# Side-chain preferences of a minibinder against a DUF3291 protein

The target was a DUF3291 domain-containing protein from Alphaproteobacteria. Its binding site was formed mostly by helices, with contributions from strands and loops, and the binder was a 92-residue miniprotein with four helices.

Target sequence: MPDGQPQRQKPQTPRPQRQVFPQPAGHHLAQVNLARAVDDLDQPAMAEFMAALNKVNGIAERSPGFVWRQDDPVADAAAKAILADPRETYTLSVWETADALEFFAWNTVHRRFMNNRHKWFVPPDRAFLAMWWIPAGTTTDFAEAMERLEYLRAHGPSERAFGWKNLAGTRAWQSEGAPPIPA

Starting binder sequence: SEAIPLETDEEIRALVLAFVRASGVNYTPEQIAFMIENAKEMDEIFTDLENRALAGGPDGEEAPDIIDLLDQLLLGDMTEEDIEAFARAFMQ

Co-folded model of the target and the binder:
């Protein structure tokens, strides 16, 4: 039986303008990513993944705007102890700008999209990436990265930790988070 | 000569420059040089991984999905919709 009252159409609320955390003067962009494999990373089945990751990390070091990544064996052992899961690994890197990081990320992804051979993945139900601004010339480590990632998980994006969509000046999100149309 | 199954250095340069022109994106000269210099190695890494995933390993056994794992390390919190927006921004 049709309802005799017209169905109230929700007003279209404007899409919330995405919150951005612009780059401060004299700062660089830090990023941590986590991933969890289907097998322990030290198993022979994962050796090709570890070799590929090493090669991709080497290419990242040559990308315009790359500053630094975690590759110290002592610090890596400490990071692995914090993860405490032999199937988990991470990348931790610092970039001069959001554009530099976005360019490197796109350069690795675009050939898969062009070939239409790869299944796009959907991230899990919690954050596996955190970003933050770090004063140029300073250092970070995995302990700090995990504190920021855990903060992001608990509170959502903030000046302490954020994600891709919270960066100003990225090419990918300009249309999705553009300012309101000028009057 | 005709099409080569694996790209030559000259062919890779031509493909990168054609991609840059078609994209409409103002890449810096340094970014273009990086793409040309590293495109072959990057393509070989991912093509080899993709072929192993499709082939299922030496005896036809399914190989681990290493490509999804690398994508997680690069893309993190992106959904499929986010990746499509990312691609549109660089493939206009």

All structures, and all gains, losses and ties in binding, were computational estimates rather than measurements. Each design was made from, and compared with, the best one so far, called the parent.

## The third helix and the residues beyond it

The first design combined L49I and L73V. Binder L49 had touched target E48 and A52, while L73, in helix 3, sat in a pocket lined by target N33, L34, A35, F49, L53, T89, Y90 and T91. The pair was predicted to render the binder less potent than the parent. I49 only grazed target A52, and V73 kept its backbone hydrogen bond to target N33 but reached less of the lining. Valine was probably too short, although either substitution could have contributed.

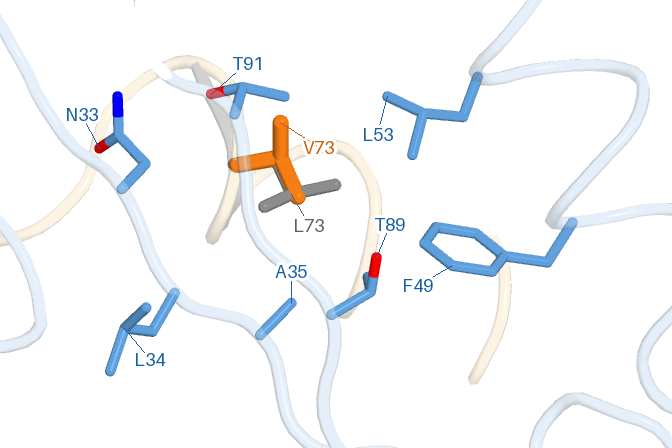
L73V, with the old side chain in gray, the new in orange, and target residues including N33, F49 and T91 in blue. Dashes in these pictures mark polar contacts in a single prediction; the description keeps to bonds found in a majority of the models.

L73Q changed the same pocket leucine, together with F86A in helix 4, where the ring had met target E102, W106 and A172. This form was modelled to grip the target less tightly. The binder shifted, A86 lost target E102, and Q73 hydrogen-bonded to target T91 but left F49 and L53. A new polar bond apparently could not repay the lost hydrophobic packing.

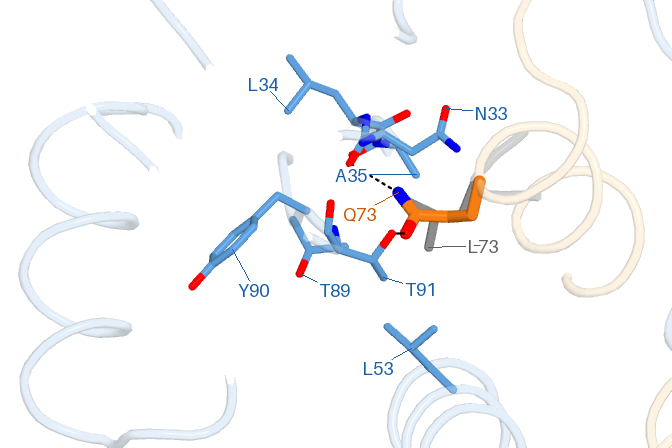
L73Q among target N33, A35, L53, T89 and T91.

D82W replaced a helix 4 aspartate that formed a salt bridge with target K165. It was computed to be unfavorable for binding. The tryptophan lay against target W106, V109 and W173, but the bridge disappeared, the binder moved, and its distant Q31 lost contact with target P64 and D99. Lost charge, added bulk or both may have been responsible.

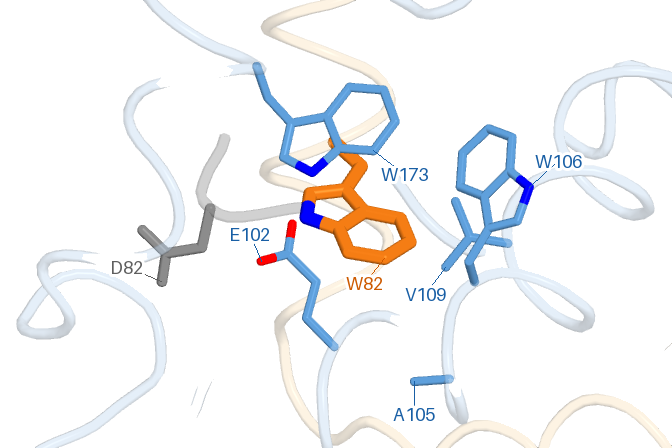
D82W near target W106, V109 and W173, with the old binder laid onto the new pose.

L69P and M78Q altered a helix 3 leucine resting on target A35, A37 and F49 and a loop methionine touching target W164 and W173. The prediction was a less potent binder. In a shifted pose, P69 met target F49 and F121, and Q78 retained only target W164. Proline lacks a backbone amide hydrogen and may have distorted the helix, though its effect was not isolated.

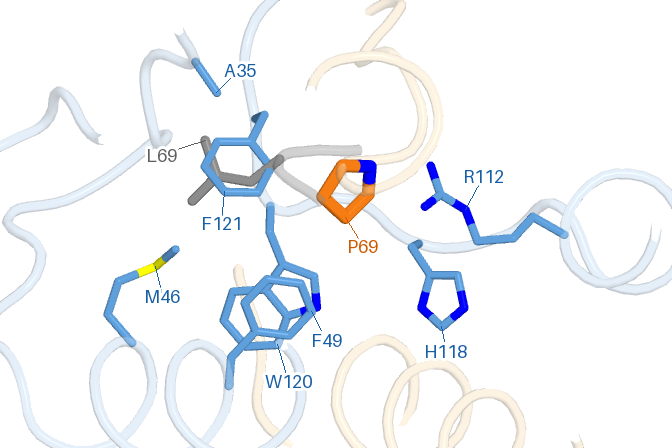
L69P with target A35, F49, W120 and F121.

G76A was paired with I83M. The loop glycine had brushed target N33, F121 and L129, and the helix 4 isoleucine had lightly touched target W120 and F121. This form was expected to hold the target less tightly, leaving the starting sequence as parent. A76 met target L129 and M83 met target V109, but binder L75 lost its backbone hydrogen bond to target W164. The loop may have needed glycine's conformational freedom.

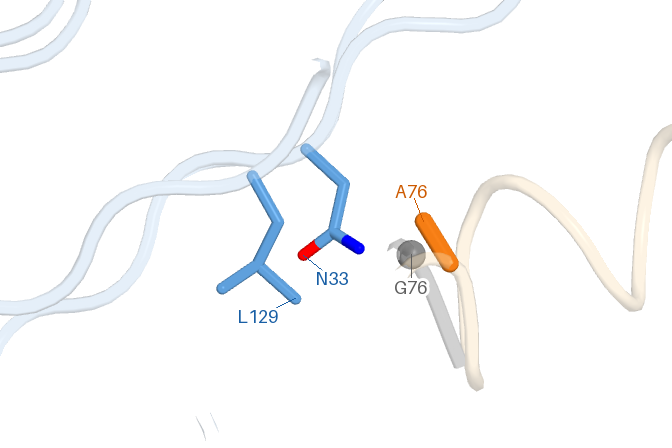
G76A beside target N33 and L129.

## The first two helices and the face of the fourth

L15G removed a helix 1 side chain that had no persistent contact with the target. It was predicted to be highly favorable for binding, and this design became the parent. Glycine made no lasting contact either, so direct interactions did not explain the large gain. An indirect change in how helix 1 settled was one possibility.

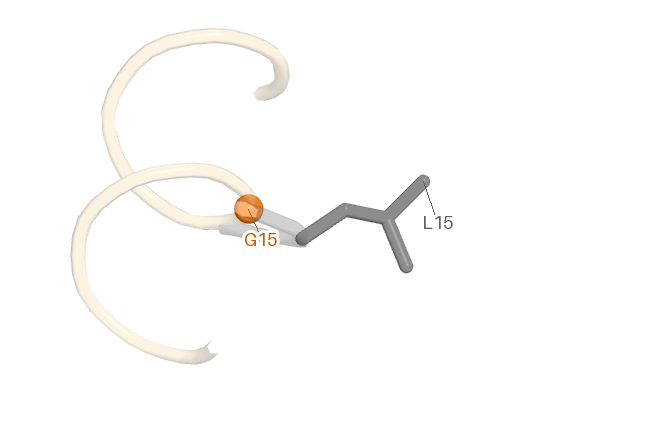
L15G, with no target residue near enough to be drawn.

I83G truncated a helix 4 residue that, in the new parent, leaned on target W120. The calculation suggested a binder less potent than the parent. G83 had no stable partner, and nearby binder F86 lost contact with target A105. Reduced packing and glycine's poor helix propensity were both plausible causes.

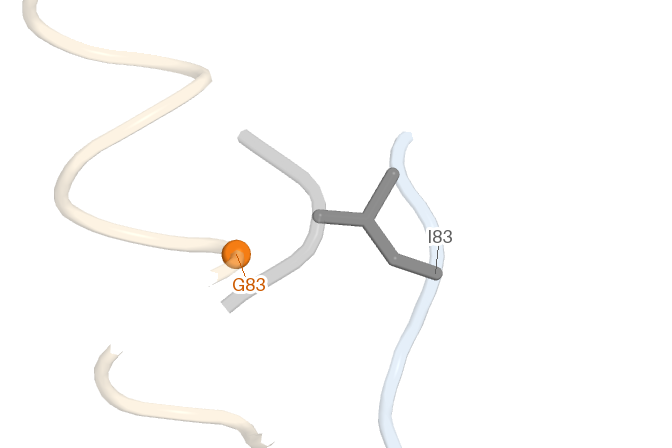
L15G's successor substitution I83G, with the old binder laid onto the new pose and no target residue near enough to be drawn.

E7L and F34Q changed a loop glutamate without a regular partner and a helix 2 phenylalanine spread across target I59, R62, S63, P64, F103, F104 and N107. This form was modelled to grip more tightly, and both substitutions were carried forward. Q34 touched only target R62, while L7 lay against target R111, which also gained a hydrogen bond from binder T47. The interactions around that arginine may have outweighed the loss of the ring, but neither substitution was tested alone.

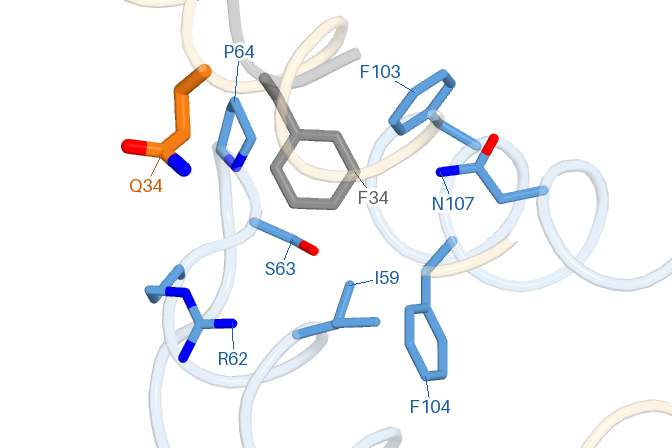
F34Q facing target I59, R62, P64 and F103.

F19Y and D82E were conservative changes to a helix 1 ring touching target E102, F103 and W106 and to the aspartate bridging to target K165. Together they were computed to be neutral for binding and were not retained. Y19 added hydrogen bonds to target E102 and the backbone of target D99, and E82 preserved the salt bridge. The new bonds perhaps only repaid the cost of removing water from the hydroxyl.

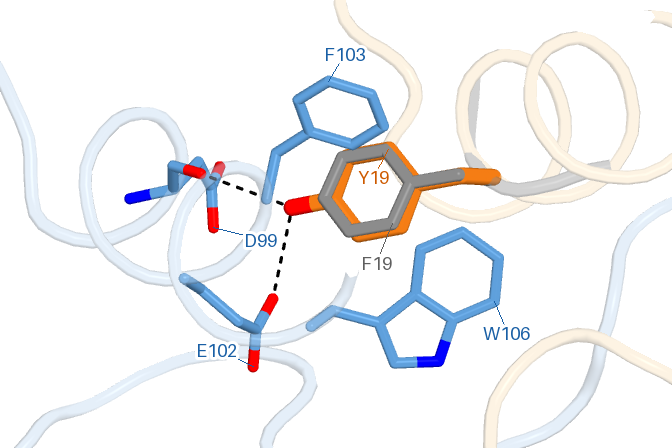
F19Y with target D99, E102, F103 and W106.

## The hydrophobic center and its borders

G15W and L69W placed tryptophans where glycine had skimmed target W106 and leucine had contacted target A37 and F49. The binder was predicted to remain about as potent, and the parent stood. W15 reached target F103 and N107, and W69 extended to target A35, L53 and T89, while binder F19 lost target W106. Gains and losses may have cancelled, and small size alone seemed not to be what position 15 required.

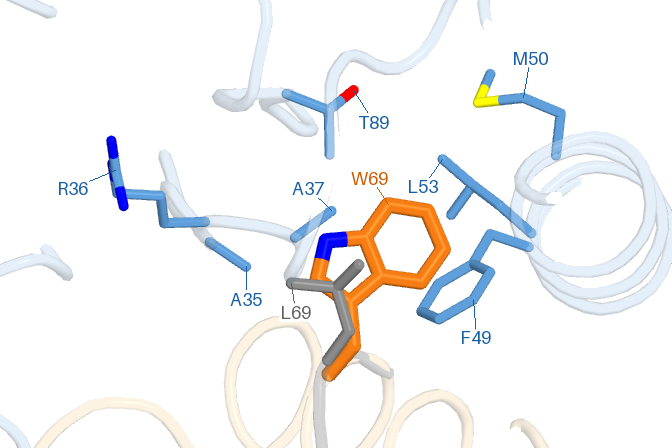
L69W among target A35, A37, F49, L53 and T89.

P64A and L74I both fell in binder helix 3, where the proline had no consistent target contact and the leucine touched target V56, F104 and T108. This form was expected to grip the target more tightly and became the parent. I74 kept those partners and added target A105, whereas A64 scarcely reached target W120. Isoleucine's branching may have fitted this hydrophobic patch better, or alanine may have suited the helix.

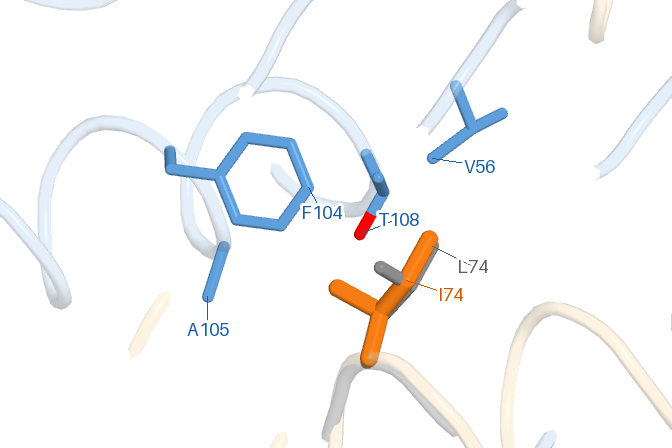
L74I against target V56, F104, A105 and T108.

## Along the fourth helix

A85T and F90L replaced residues that contacted target E176 and W106, respectively. The pair was neutral for predicted binding and was set aside. L90 still lay on target W106, while T85 made only glancing contact with target A172. An aliphatic side chain therefore seemed able to stand in for the ring at position 90.

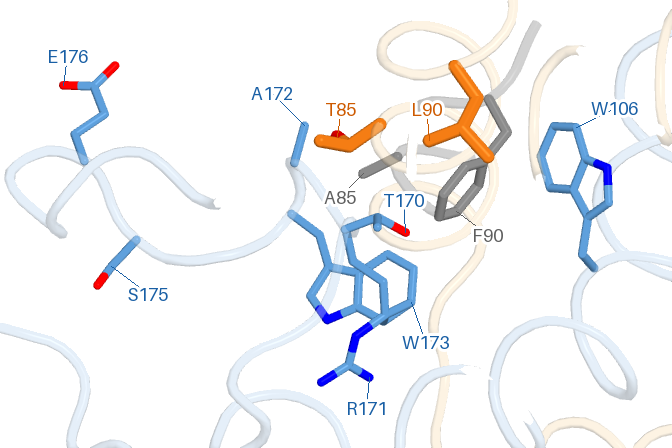
F90L and A85T near target W106, A172, W173 and E176.

E80M exchanged a glutamate lying against target F121 for an uncharged chain. The modelled binder was about as potent as the parent, which was kept. M80 touched target P123 as well as F121, but binder D82 lost target W173. The added contact was possibly too exposed to contribute much.

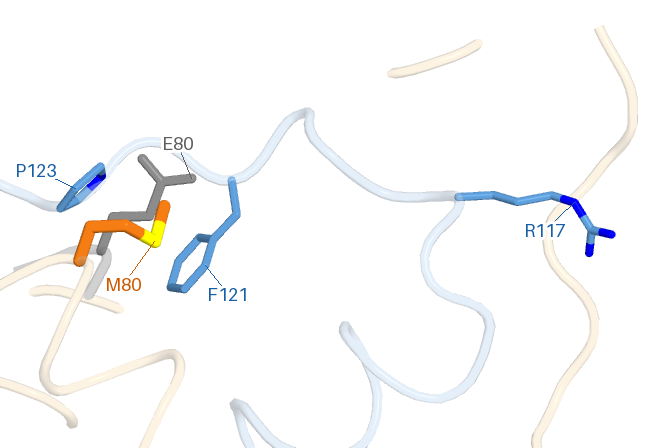
E80M with target R117, F121 and P123.

A22V, at a helix 1 alanine just reaching target R171, accompanied D82E, where aspartate touched target K165 and W173. This form was computed to grip about as tightly and was not adopted. V22 only brushed target A172, and E82 again paired with target K165, suggesting that charge mattered more than length at position 82.

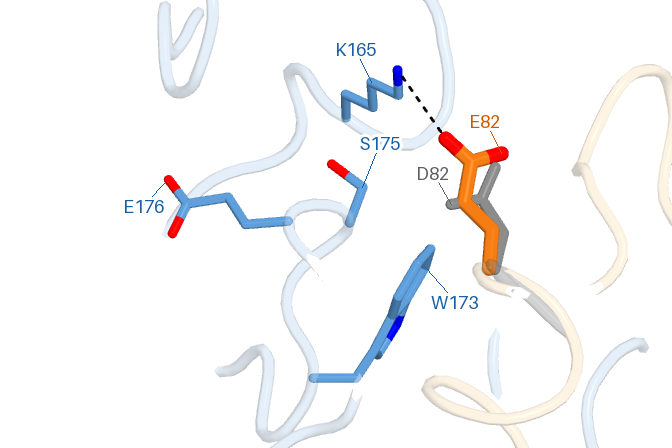
D82E beside target K165, W173, S175 and E176.

A85R put a positive charge where alanine had touched target E176. It was predicted to be neutral for binding, so the parent was unchanged. R85 formed a salt bridge with target E176 and rested on target W173. Desolvating and ordering a long, flexible side chain may have consumed the benefit.

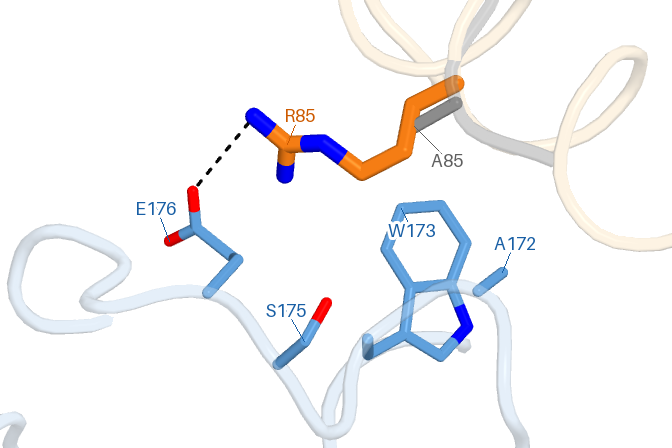
A85R with target A172, W173, S175 and E176.

## Packing surfaces and charged edges

M35F and L70W enlarged a helix 2 methionine touching target P64 and F103 and a helix 3 leucine touching target F49 and L53. In the model they rendered the binder less potent, and they were dropped. Both positions kept their partners and W70 added target V56, but binder E62 and D65 lost target A45 and L41, respectively. The extra bulk may have nudged the start of helix 3 away, although the two substitutions were not separated.

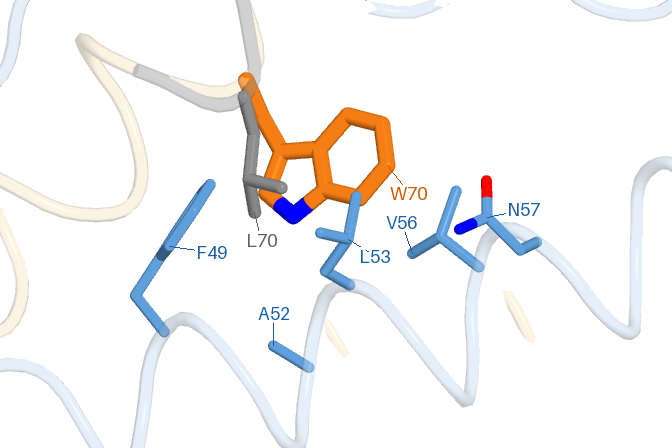
L70W against target F49, A52, L53 and V56.

E62R reversed the charge of a helix 3 glutamate that touched target A45 and lay close to the like-charged target E48. This form was expected to grip just about as tightly, and the parent remained. Binder R62 kept the contact with target A45 and removed the pairing of like charges, but formed no salt bridge. Solvent may already have screened the repulsion.

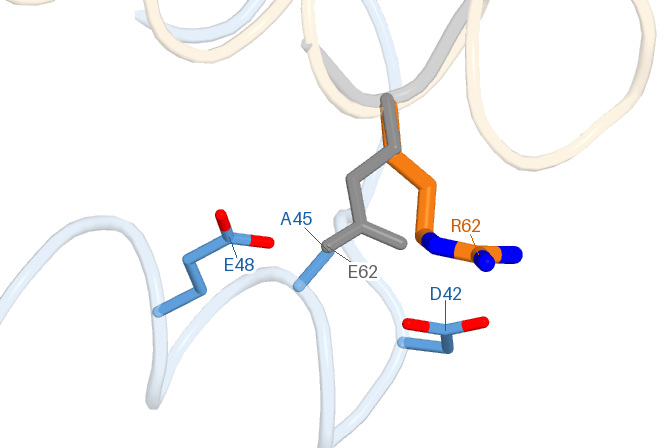
E62R near target D42, A45 and E48.

D82E and A85V changed the aspartate beside target K165 and W173 and the alanine beside target E176. The combination was computed to be neutral for binding and was not carried forward. E82 retained both partners and the salt bridge, while V85 merely grazed target A172. This was consistent with either acid serving at position 82 and with little selectivity at position 85.

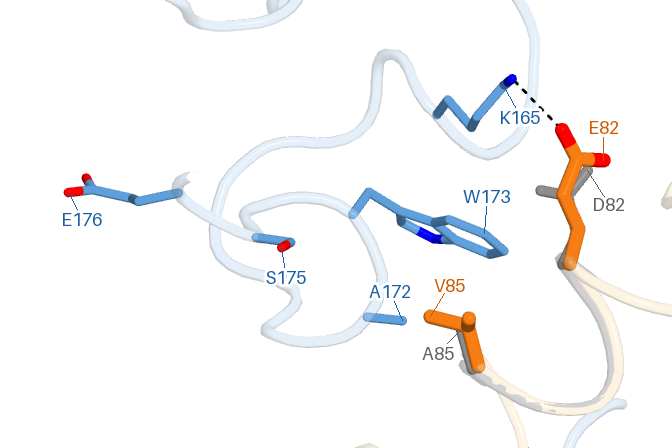
D82E and A85V with target K165, A172, W173 and E176.

## The interface as a whole

The best design carried E7L, L15G, F34Q, P64A and L74I. It was predicted to bind far better than the starting sequence, and its interface was modelled with confidence.

Best binder sequence: SEAIPLLTDEEIRAGVLAFVRASGVNYTPEQIAQMIENAKEMDEIFTDLENRALAGGPDGEEAADIIDLLDQLILGDMTEEDIEAFARAFMQ

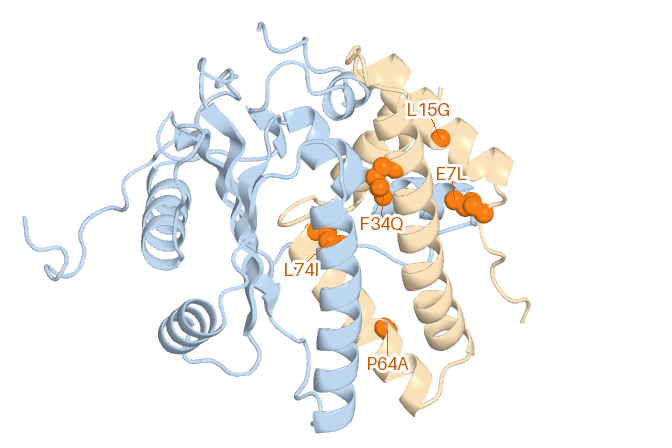
The whole final complex, with the target in pale blue, the binder in pale orange and the side chains that differ from the start as orange spheres.

The predictions favored a binder centered on the aliphatic face of helix 3. Binder L73 filled the pocket between the target's strands and its F49 and L53, L70 covered the same helical pair, and I74 fitted against target V56, F104, A105 and T108. Backbone hydrogen bonds from binder L73 to target N33 and from binder L75 to target W164 anchored this segment. Around it, binder F19, M42 and F86 supplied further hydrophobic contact, and acidic residues in helices 2 and 3 paired with target R62, R111 and R112.

The calculations also favored an acid of either length at binder position 82, opposite target K165, and the combination of L7 with Q34. Glycine in place of leucine at position 15 gave the largest predicted gain, for reasons that remained unclear. Binder positions 62, 80 and 85 tolerated the changes tried without rewarding them.

The changes to avoid, according to the predictions, were tryptophan at binder position 82 and glycine at 83. With the caution owed to paired substitutions, the same applied to a shorter or polar residue at 73, proline at 69, tryptophan at 70 and alanine at 76. Overall, the models preferred closely fitting hydrophobic side chains at the center, bordered by complementary charges, and gave little reward for simply adding bulk or contacts.